# Nanobody design against a DUF4387 domain-containing protein

The starting design was a nanobody (VHH) modelled against a DUF4387 domain-containing protein from Bacillota, on a site formed mainly by strands and helices. All structures and binding outcomes here were computed, not measured.

Target sequence: MAETKNIRELVDVIRSKNAGPYEITFDFIFKSFDIYEKVKASKVINERLIAELYDIAIEDVISVINYDQAKAIKATIVRPRSSGAVGETDVYGAQQHAPLLSIEVPWERSKYEED

Starting nanobody: QVQLQESGGGLVQAGGSLRLSCAASERSSSIIDLGWFRQGPGKEREFAAAIGWSTGRTYYADSVKGRFTISRDNDKNTVYLQMNSLKPDDTAVYYCAALVNIRDSDGGYSILWGYWGQGTQVTVSS

The predicted pose of the binder on its target:
């Protein structure tokens, strides 16, 4: 059984913003270079994961880019729009971010160390 | 604005227990989690535990799993950290923090640990 850490333990901030009229970017900015390098090496944040989280076709994930100097991963997608529902019902903004908070990153464990 | 007030810190012998409390000054829809970070002498602040304000789901750092339990009392806007089997390495200032989703000036949104308490000292003697 592999241990994981939830993304909220690992980031300083998760940011989303419009990148033009039809695109949304997400920035994961990690707490430290050590954390960033582990998350990058795990490859857990990738095009397939992002497509699954937002229920979009993989070709609608425009990019997932590592930015080493900023300890950041940036994902860009085509805005998920179904019959006007998402944009109209996203009153809290958390709906755009909420899928990202479910990300679990494979992580080295210390549970065998017994406290 | 949300203010966080910790209490319950102190001096305790190794193997002992302590219960921290954190009261939020108001309910805010921007709060996703309340949780605890800690900073030991000469160390960086590190995550310890969090609980979803609405969901009740809990998250623990590996170093405290099985020894610490986070819980909430939504009627009092308060979370608790029950710390058992304490070790000298648990000596730290413990900070309550709120994970929030806030609207940025450019119309975007950020999720971050955006509100912090003043901290409460926990000292575990050997």
């Amino acid at each position: 059984m592999a241990e994981t850490k939830n993304i909220r333990e690992l980031v300083d901030v998760i940011r989303s913003k419009n990148a033009g009229p039809y695109e949304i970017t997400f920035d994961f900015i990690f707490k430290s270079f050590d954390i960033y390098e582990k998350v990058k090496a795990s490859k857990v944040i990738n095009e397939r994961l992002i497509a699954e989280l937002y229920d979009i076709a993989i070709e609608d994930v425009i990019s997932v880019i590592n930015y080493d100097q900023a300890k950041a991963i940036k994902a860009t997608i085509v805005r998920p729009r179904s019959s006007g529902a998402v944009g109209e019902t996203d009153v809290y903004g958390a709906q755009q971010h909420a899928p990202l908070l479910s990300i679990e990153v494979p992580w080295e464990r210390s549970k065998y160390e017994e406290d | 604005q949300v203010q966080l007030q910790e209490s319950g810190g102190g001096l305790v012998q190794a193997g002992g227990s302590l219960r921290l409390s954190c009261a939020a000054s108001e309910r805010s829809s921007s709060i996703i989690d309340l949780g605890w970070f800690r900073q030991g002498p000469g160390k960086e602040r590190e995550f310890a535990a969090a609980i979803g304000w609405s969901t009740g789901r809990t998250y623990y750092a590996d170093s405290v799993k099985g020894r610490f339990t986070i819980s909430r009392d939504n009627d009092k806007n308060t979370v608790y950290l029950q710390m058992n089997s304490l070790k000298p390495d648990d000596t730290a200032v413990y900070y309550c923090a709120a994970l929030v989703n806030i609207r940025d000036s450019d119309g975007g949104y950020s999720i971050l640990w955006g509100y912090w308490g003043q901290g409460t000292q926990v000292t575990v003697s050997s």

Residues are numbered sequentially along each chain, not by an antibody scheme.

The binder's CDR3 ran along a target strand, with Y109 and I111 forming backbone hydrogen bonds to target S16 and I14. Their side chains lay against target H97, and binder L112 covered target V13. Target R8 met binder D33 through a salt bridge, Y59 and W113 through hydrogen bonds, and L99 through packing. Elsewhere, binder I32 and F47 touched target L101 and E9, while binder R57 and K65 paired with target E104 and E3.

## The surface around target R8 and L101

The short version for I32→T + R57→M + L99→D: likely far worse binding than the starting design. The variant could not be placed reliably. The changes removed the partner of target E104 and put polar groups where hydrophobic ones had met target L101 and R8, any of which may have mattered.

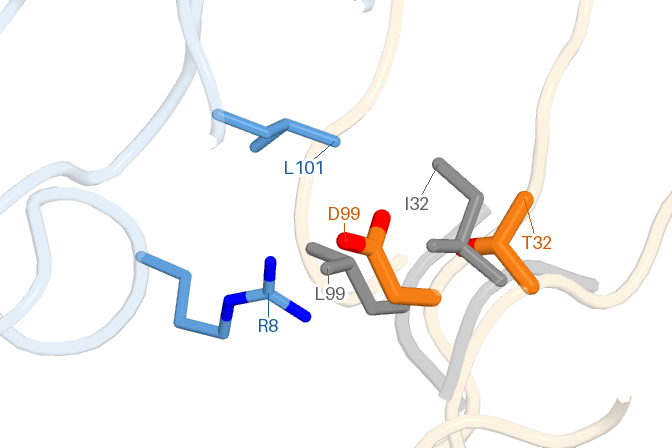
L99→D and I32→T laid onto the earlier pose near target R8 and L101, with old side chains gray, new ones orange and target residues blue. The close-ups each come from a single predicted structure, whose polar contacts are dashed; the description keeps to bonds found in a majority of the models.

Predicted binding after L99→Q + Y109→F deteriorated sharply, and no dependable pose emerged. Binder L99 had rested against target R8, and Y109 against target G93 and H97. Added polarity at the first position or the missing hydroxyl at the second could have been responsible.

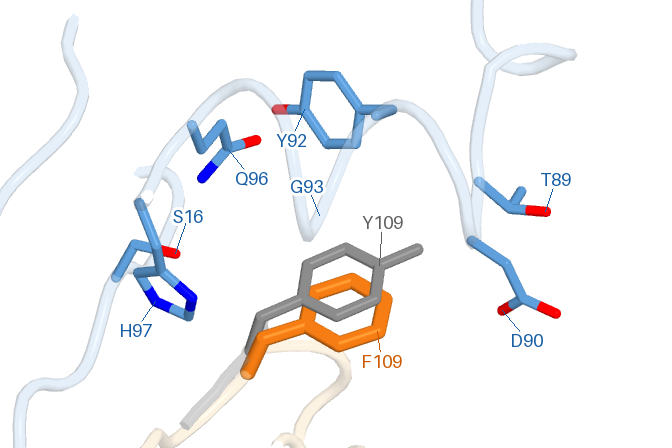
Y109→F beside target S16, G93 and H97.

The modelled grip of the L99→D + S110→L + W113→F variant loosened greatly, leaving its position uncertain. Binder S110 had only grazed the target, but W113 had hydrogen-bonded to the backbone of target R8, which a phenylalanine side chain cannot do. A charge replacing binder L99 was another possible cost.

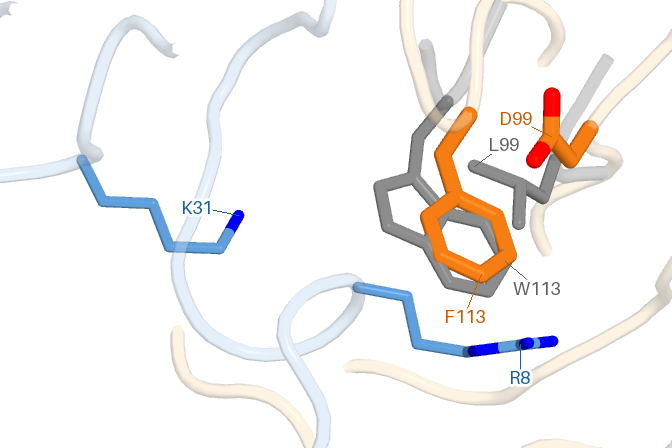
L99→D and W113→F laid onto the earlier pose near target R8 and K31.

For I32→P alone, the short version was likely far worse binding, with no trustworthy placement. The isoleucine had touched target L101. Proline restricts the backbone and lacks an amide hydrogen, so it may have distorted CDR1. The starting design remained the running best.

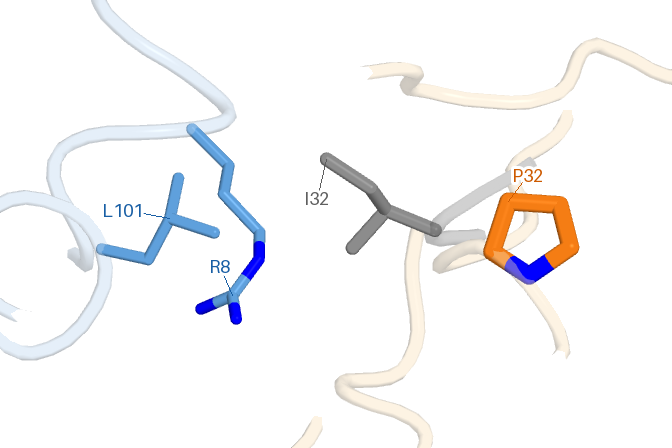
I32→P beside target R8 and L101.

## Between target R8 and H97

Predicted binding after D33→E + Y109→W improved, and this design became the running best. The longer acid kept the salt bridge to target R8. The tryptophan retained the backbone bond to target S16 and lay against target G93 and A94 instead of G93 and H97. Contacts around target R8 rearranged: binder F47 and W113 now pressed against it, while L99 lost its contact and Y59 its hydrogen bond. Binder I32 also left target L101.

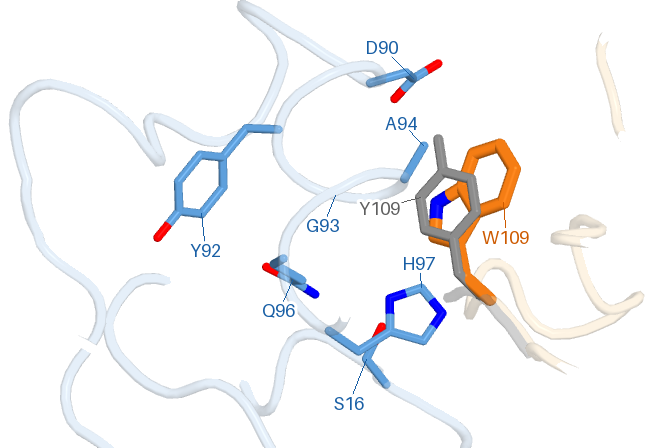
Y109→W near target S16, G93, A94 and H97.

The computed grip of the Y59→P variant neither tightened nor loosened appreciably, and the change was not kept. Proline touched target R8 as tyrosine had, suggesting that this contact did not need an aromatic ring.

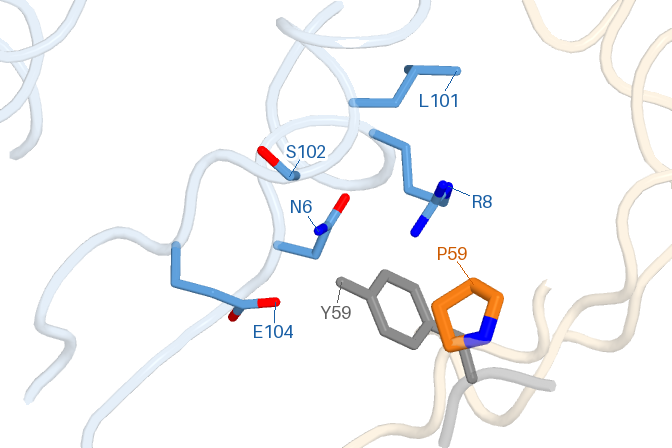
Y59→P near target N6, R8 and E104.

In short, Y59→N + L99→D + W109→K likely bound far worse than the running best. No reliable complex was obtained. Side chains that had met target R8, L101 and the G93–A94 stretch all became polar or charged, plausibly stripping away too much nonpolar surface.

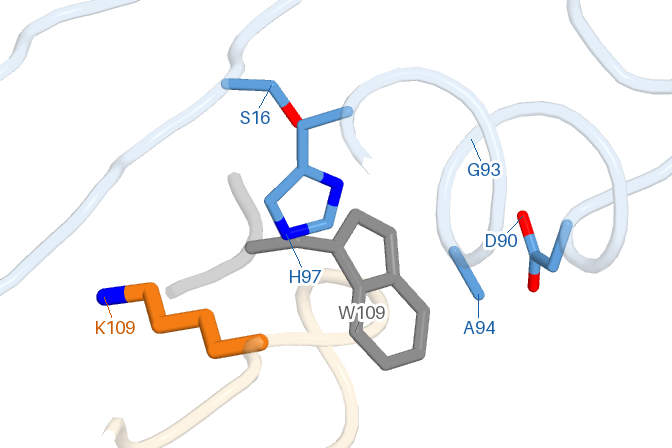
W109→K laid onto the earlier pose near target S16, G93 and A94.

Expected binding after E33→Q + N101→Y + D104→Q deteriorated greatly, and the pose became uncertain. Glutamine could not preserve the salt bridge to target R8, and a bulky tyrosine may have disrupted the hydrogen bonds from binder N101 to target A94 and H97. Binder D104 had only brushed target R15.

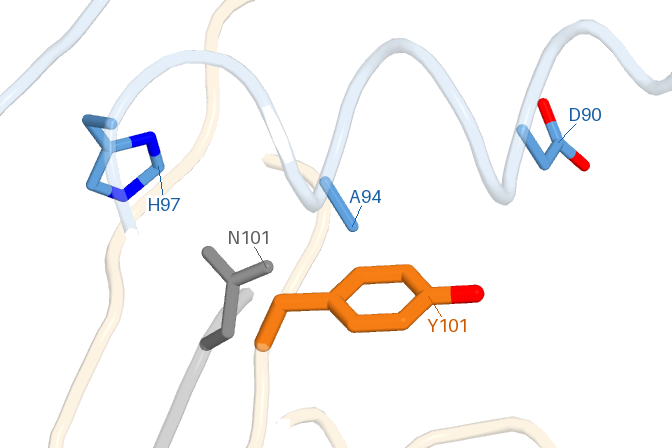
N101→Y beside target D90, A94 and H97.

The predicted grip of the W109→Y reversion stayed about the same, and the running best kept tryptophan. Tyrosine held the backbone bond to target S16 and returned to target H97, while binder D104 and D106 gained salt bridges to target R15. Since this design differed from the start only by D33→E, the glutamate probably accounted for much of the earlier gain.

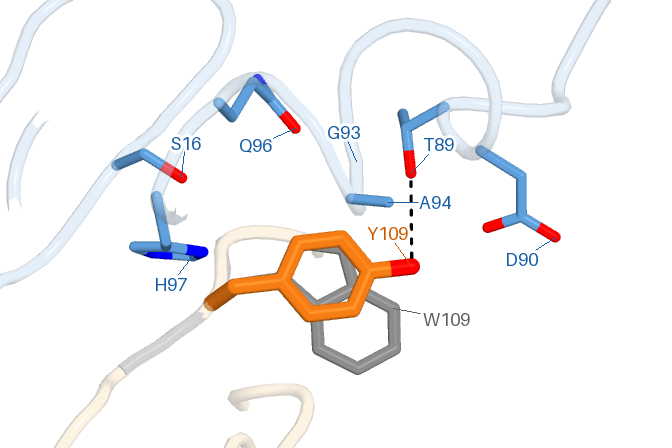
W109→Y near target S16, G93, A94 and H97.

The short version for N101→R: likely better binding, making it the running best. Arginine kept the hydrogen bonds to target H97 and the A94 backbone, and its longer chain also lay against H97. The pose shifted, with binder D104 replacing D106 as the partner of target K17. Binder W109 left target G93 and settled among target I14, F26, Q96, H97 and L100, so part of the benefit may have been indirect.

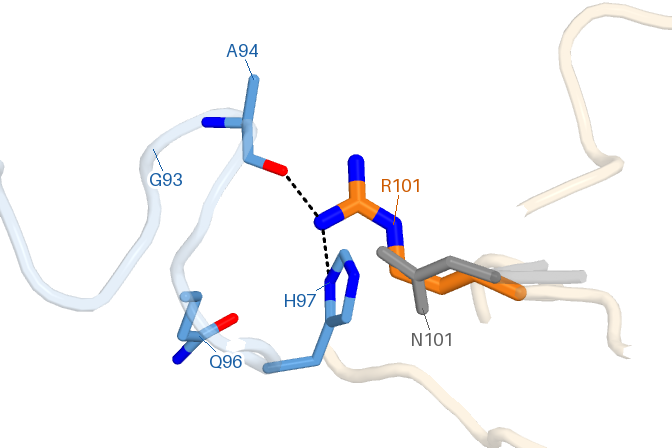
N101→R beside target G93, A94, Q96 and H97.

Modelled binding after Y59→R + L99→I + R101→Q deteriorated steeply, with no credible pose. A positive charge beside target R8 may have been repelled, isoleucine may have fitted target L101 poorly, and glutamine may have lost arginine's hold on target H97. These effects could not be separated.

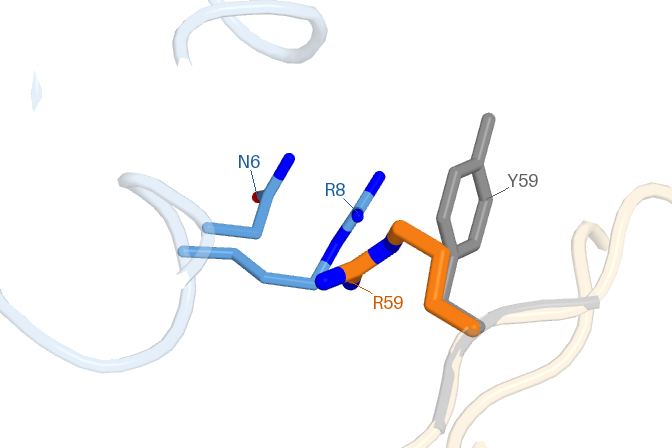
Y59→R laid onto the earlier pose near target N6 and R8.

## The target strand at V13–K17 and its surroundings

The computed grip of the G108→T + W109→F + I111→M variant loosened. Both backbone bonds to the strand survived, threonine reached target R15, and methionine added packing with target I14 and L101. Phenylalanine, however, lay against target Y92, giving up tryptophan's pocket and its hydrogen bond to target Q96. Binder R101 and D104 also lost their bonds to target H97 and K17. The losses apparently outweighed the additions.

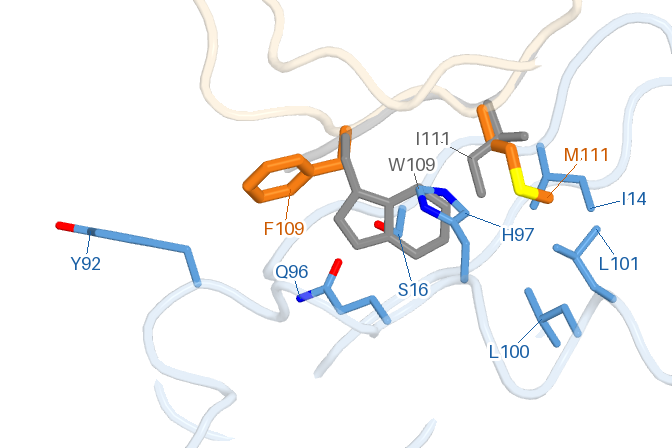
W109→F and I111→M near target I14, S16, Y92, H97 and L101.

For Y59→I + S110→E + L112→R, the short version was likely better binding, and all three changes entered the running best. Isoleucine touched target N6 as well as R8. Where serine had made little contact, glutamate lay across target V13 and R15 and formed a salt bridge with R15. Binder R112 still covered target V13, though its charge sat close to that of target R15. The new salt bridge was a plausible source of the gain, but no design isolated it.

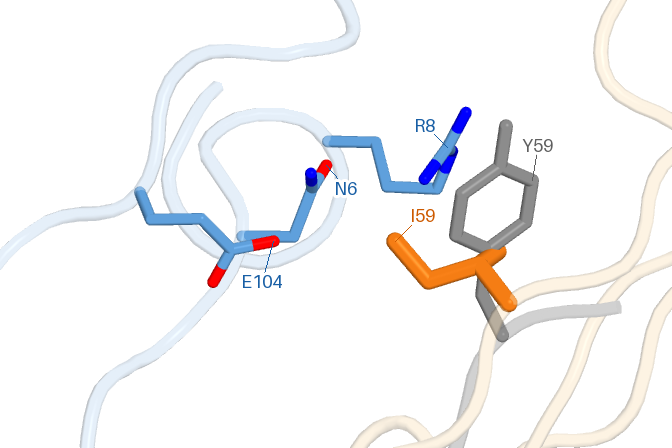
Y59→I beside target N6, R8 and E104.

Predicted binding after G108→S + W109→Y + R112→I deteriorated sharply. Serine gained contact with target R15 and K17, but tyrosine kept only the backbone bond to target S16, and isoleucine left target V13. The bonds from binder R101 and D104 to target H97 and K17 disappeared again. Tyrosine had been tolerated before N101→R, so the larger ring may have mattered only in the shifted pose.

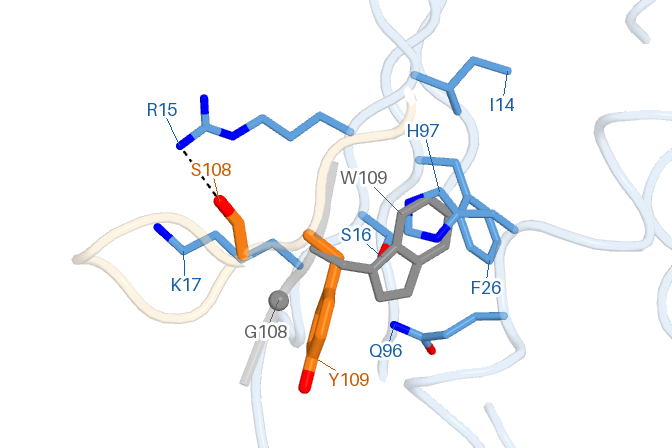
W109→Y and G108→S near target I14, R15, S16, K17 and F26.

The modelled grip of the L99→W + E110→L + R112→I variant loosened greatly. Each new side chain touched the same target residues as its predecessor, but leucine could not form the salt bridge to target R15. The pose shifted, binder D104 and D106 paired with that arginine, and binder R101 came away from target H97. The lost charge or the added bulk at binder position 99 may have driven this movement.

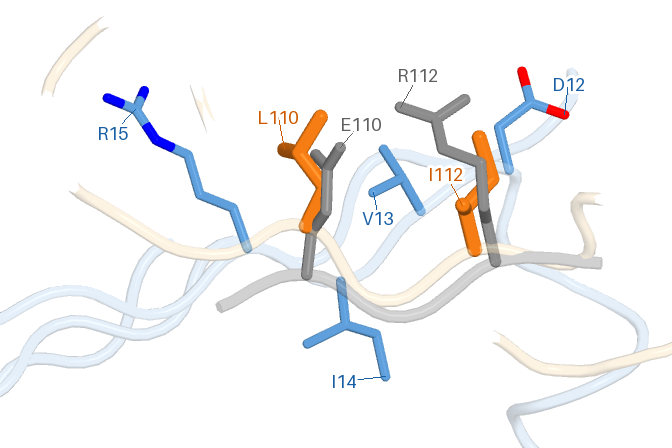
E110→L and R112→I beside target D12, V13, I14 and R15.

The short version for E33→W + R101→L: likely far worse binding, without a reliable pose. Hydrophobic side chains could supply neither the salt bridge to target R8 nor the hydrogen bond to target H97, so the design probably lost two anchors together.

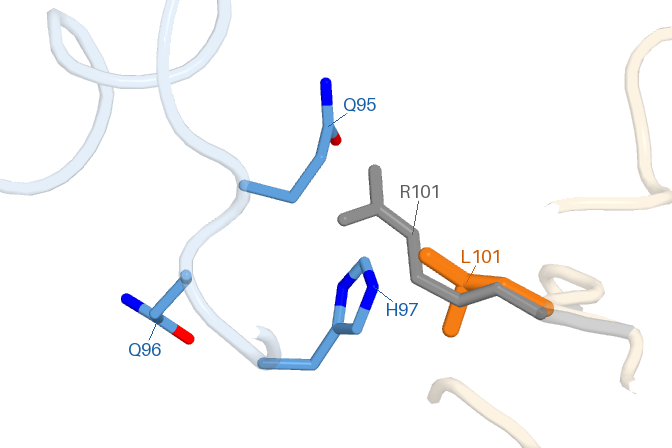
R101→L laid onto the earlier pose near target Q95, Q96 and H97.

## The whole interface

The overall best design carried D33→E + Y59→I + N101→R + Y109→W + S110→E + L112→R. Its interface was modelled with confidence, and its predicted binding was far better than that of the starting design.

Final nanobody: QVQLQESGGGLVQAGGSLRLSCAASERSSSIIELGWFRQGPGKEREFAAAIGWSTGRTIYADSVKGRFTISRDNDKNTVYLQMNSLKPDDTAVYYCAALVRIRDSDGGWEIRWGYWGQGTQVTVSS

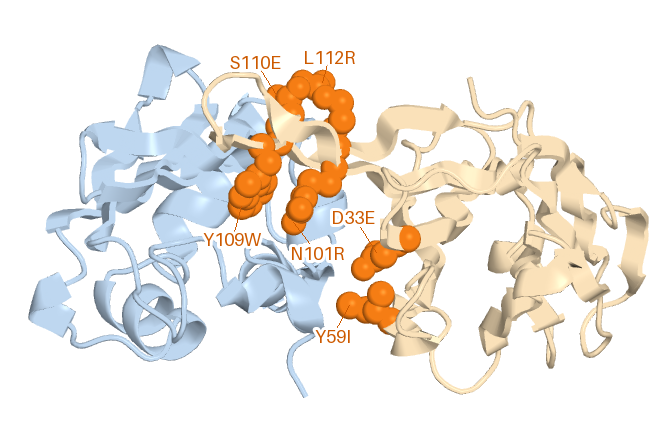
The final complex, with the target pale blue, the binder pale orange and side chains that differ from the start as orange spheres.

The predictions favored a CDR3 paired with the target strand through backbone bonds from binder positions 109 and 111 to target S16 and I14. Arginine at binder 101, against target H97, was the only change to improve predicted binding when made alone. Alongside it, the favored residue at binder 109 was tryptophan, filling the pocket by target I14, F26 and L100. Acids facing the target's basic residues also featured: binder E33 with target R8, E110 with R15, and D104 with K17. Binder F47 and W113 supported the contact with target R8, while position 59 accepted tyrosine, proline or isoleucine.

The predictions disfavored proline at binder 32. They also went against designs that removed the acid at binder 33 or 110, replaced R101, or shrank W109 once R101 was present, although those changes always came with others. With the same caveat, every design that replaced binder L99 fared far worse, leaving leucine the favored side chain against target L101.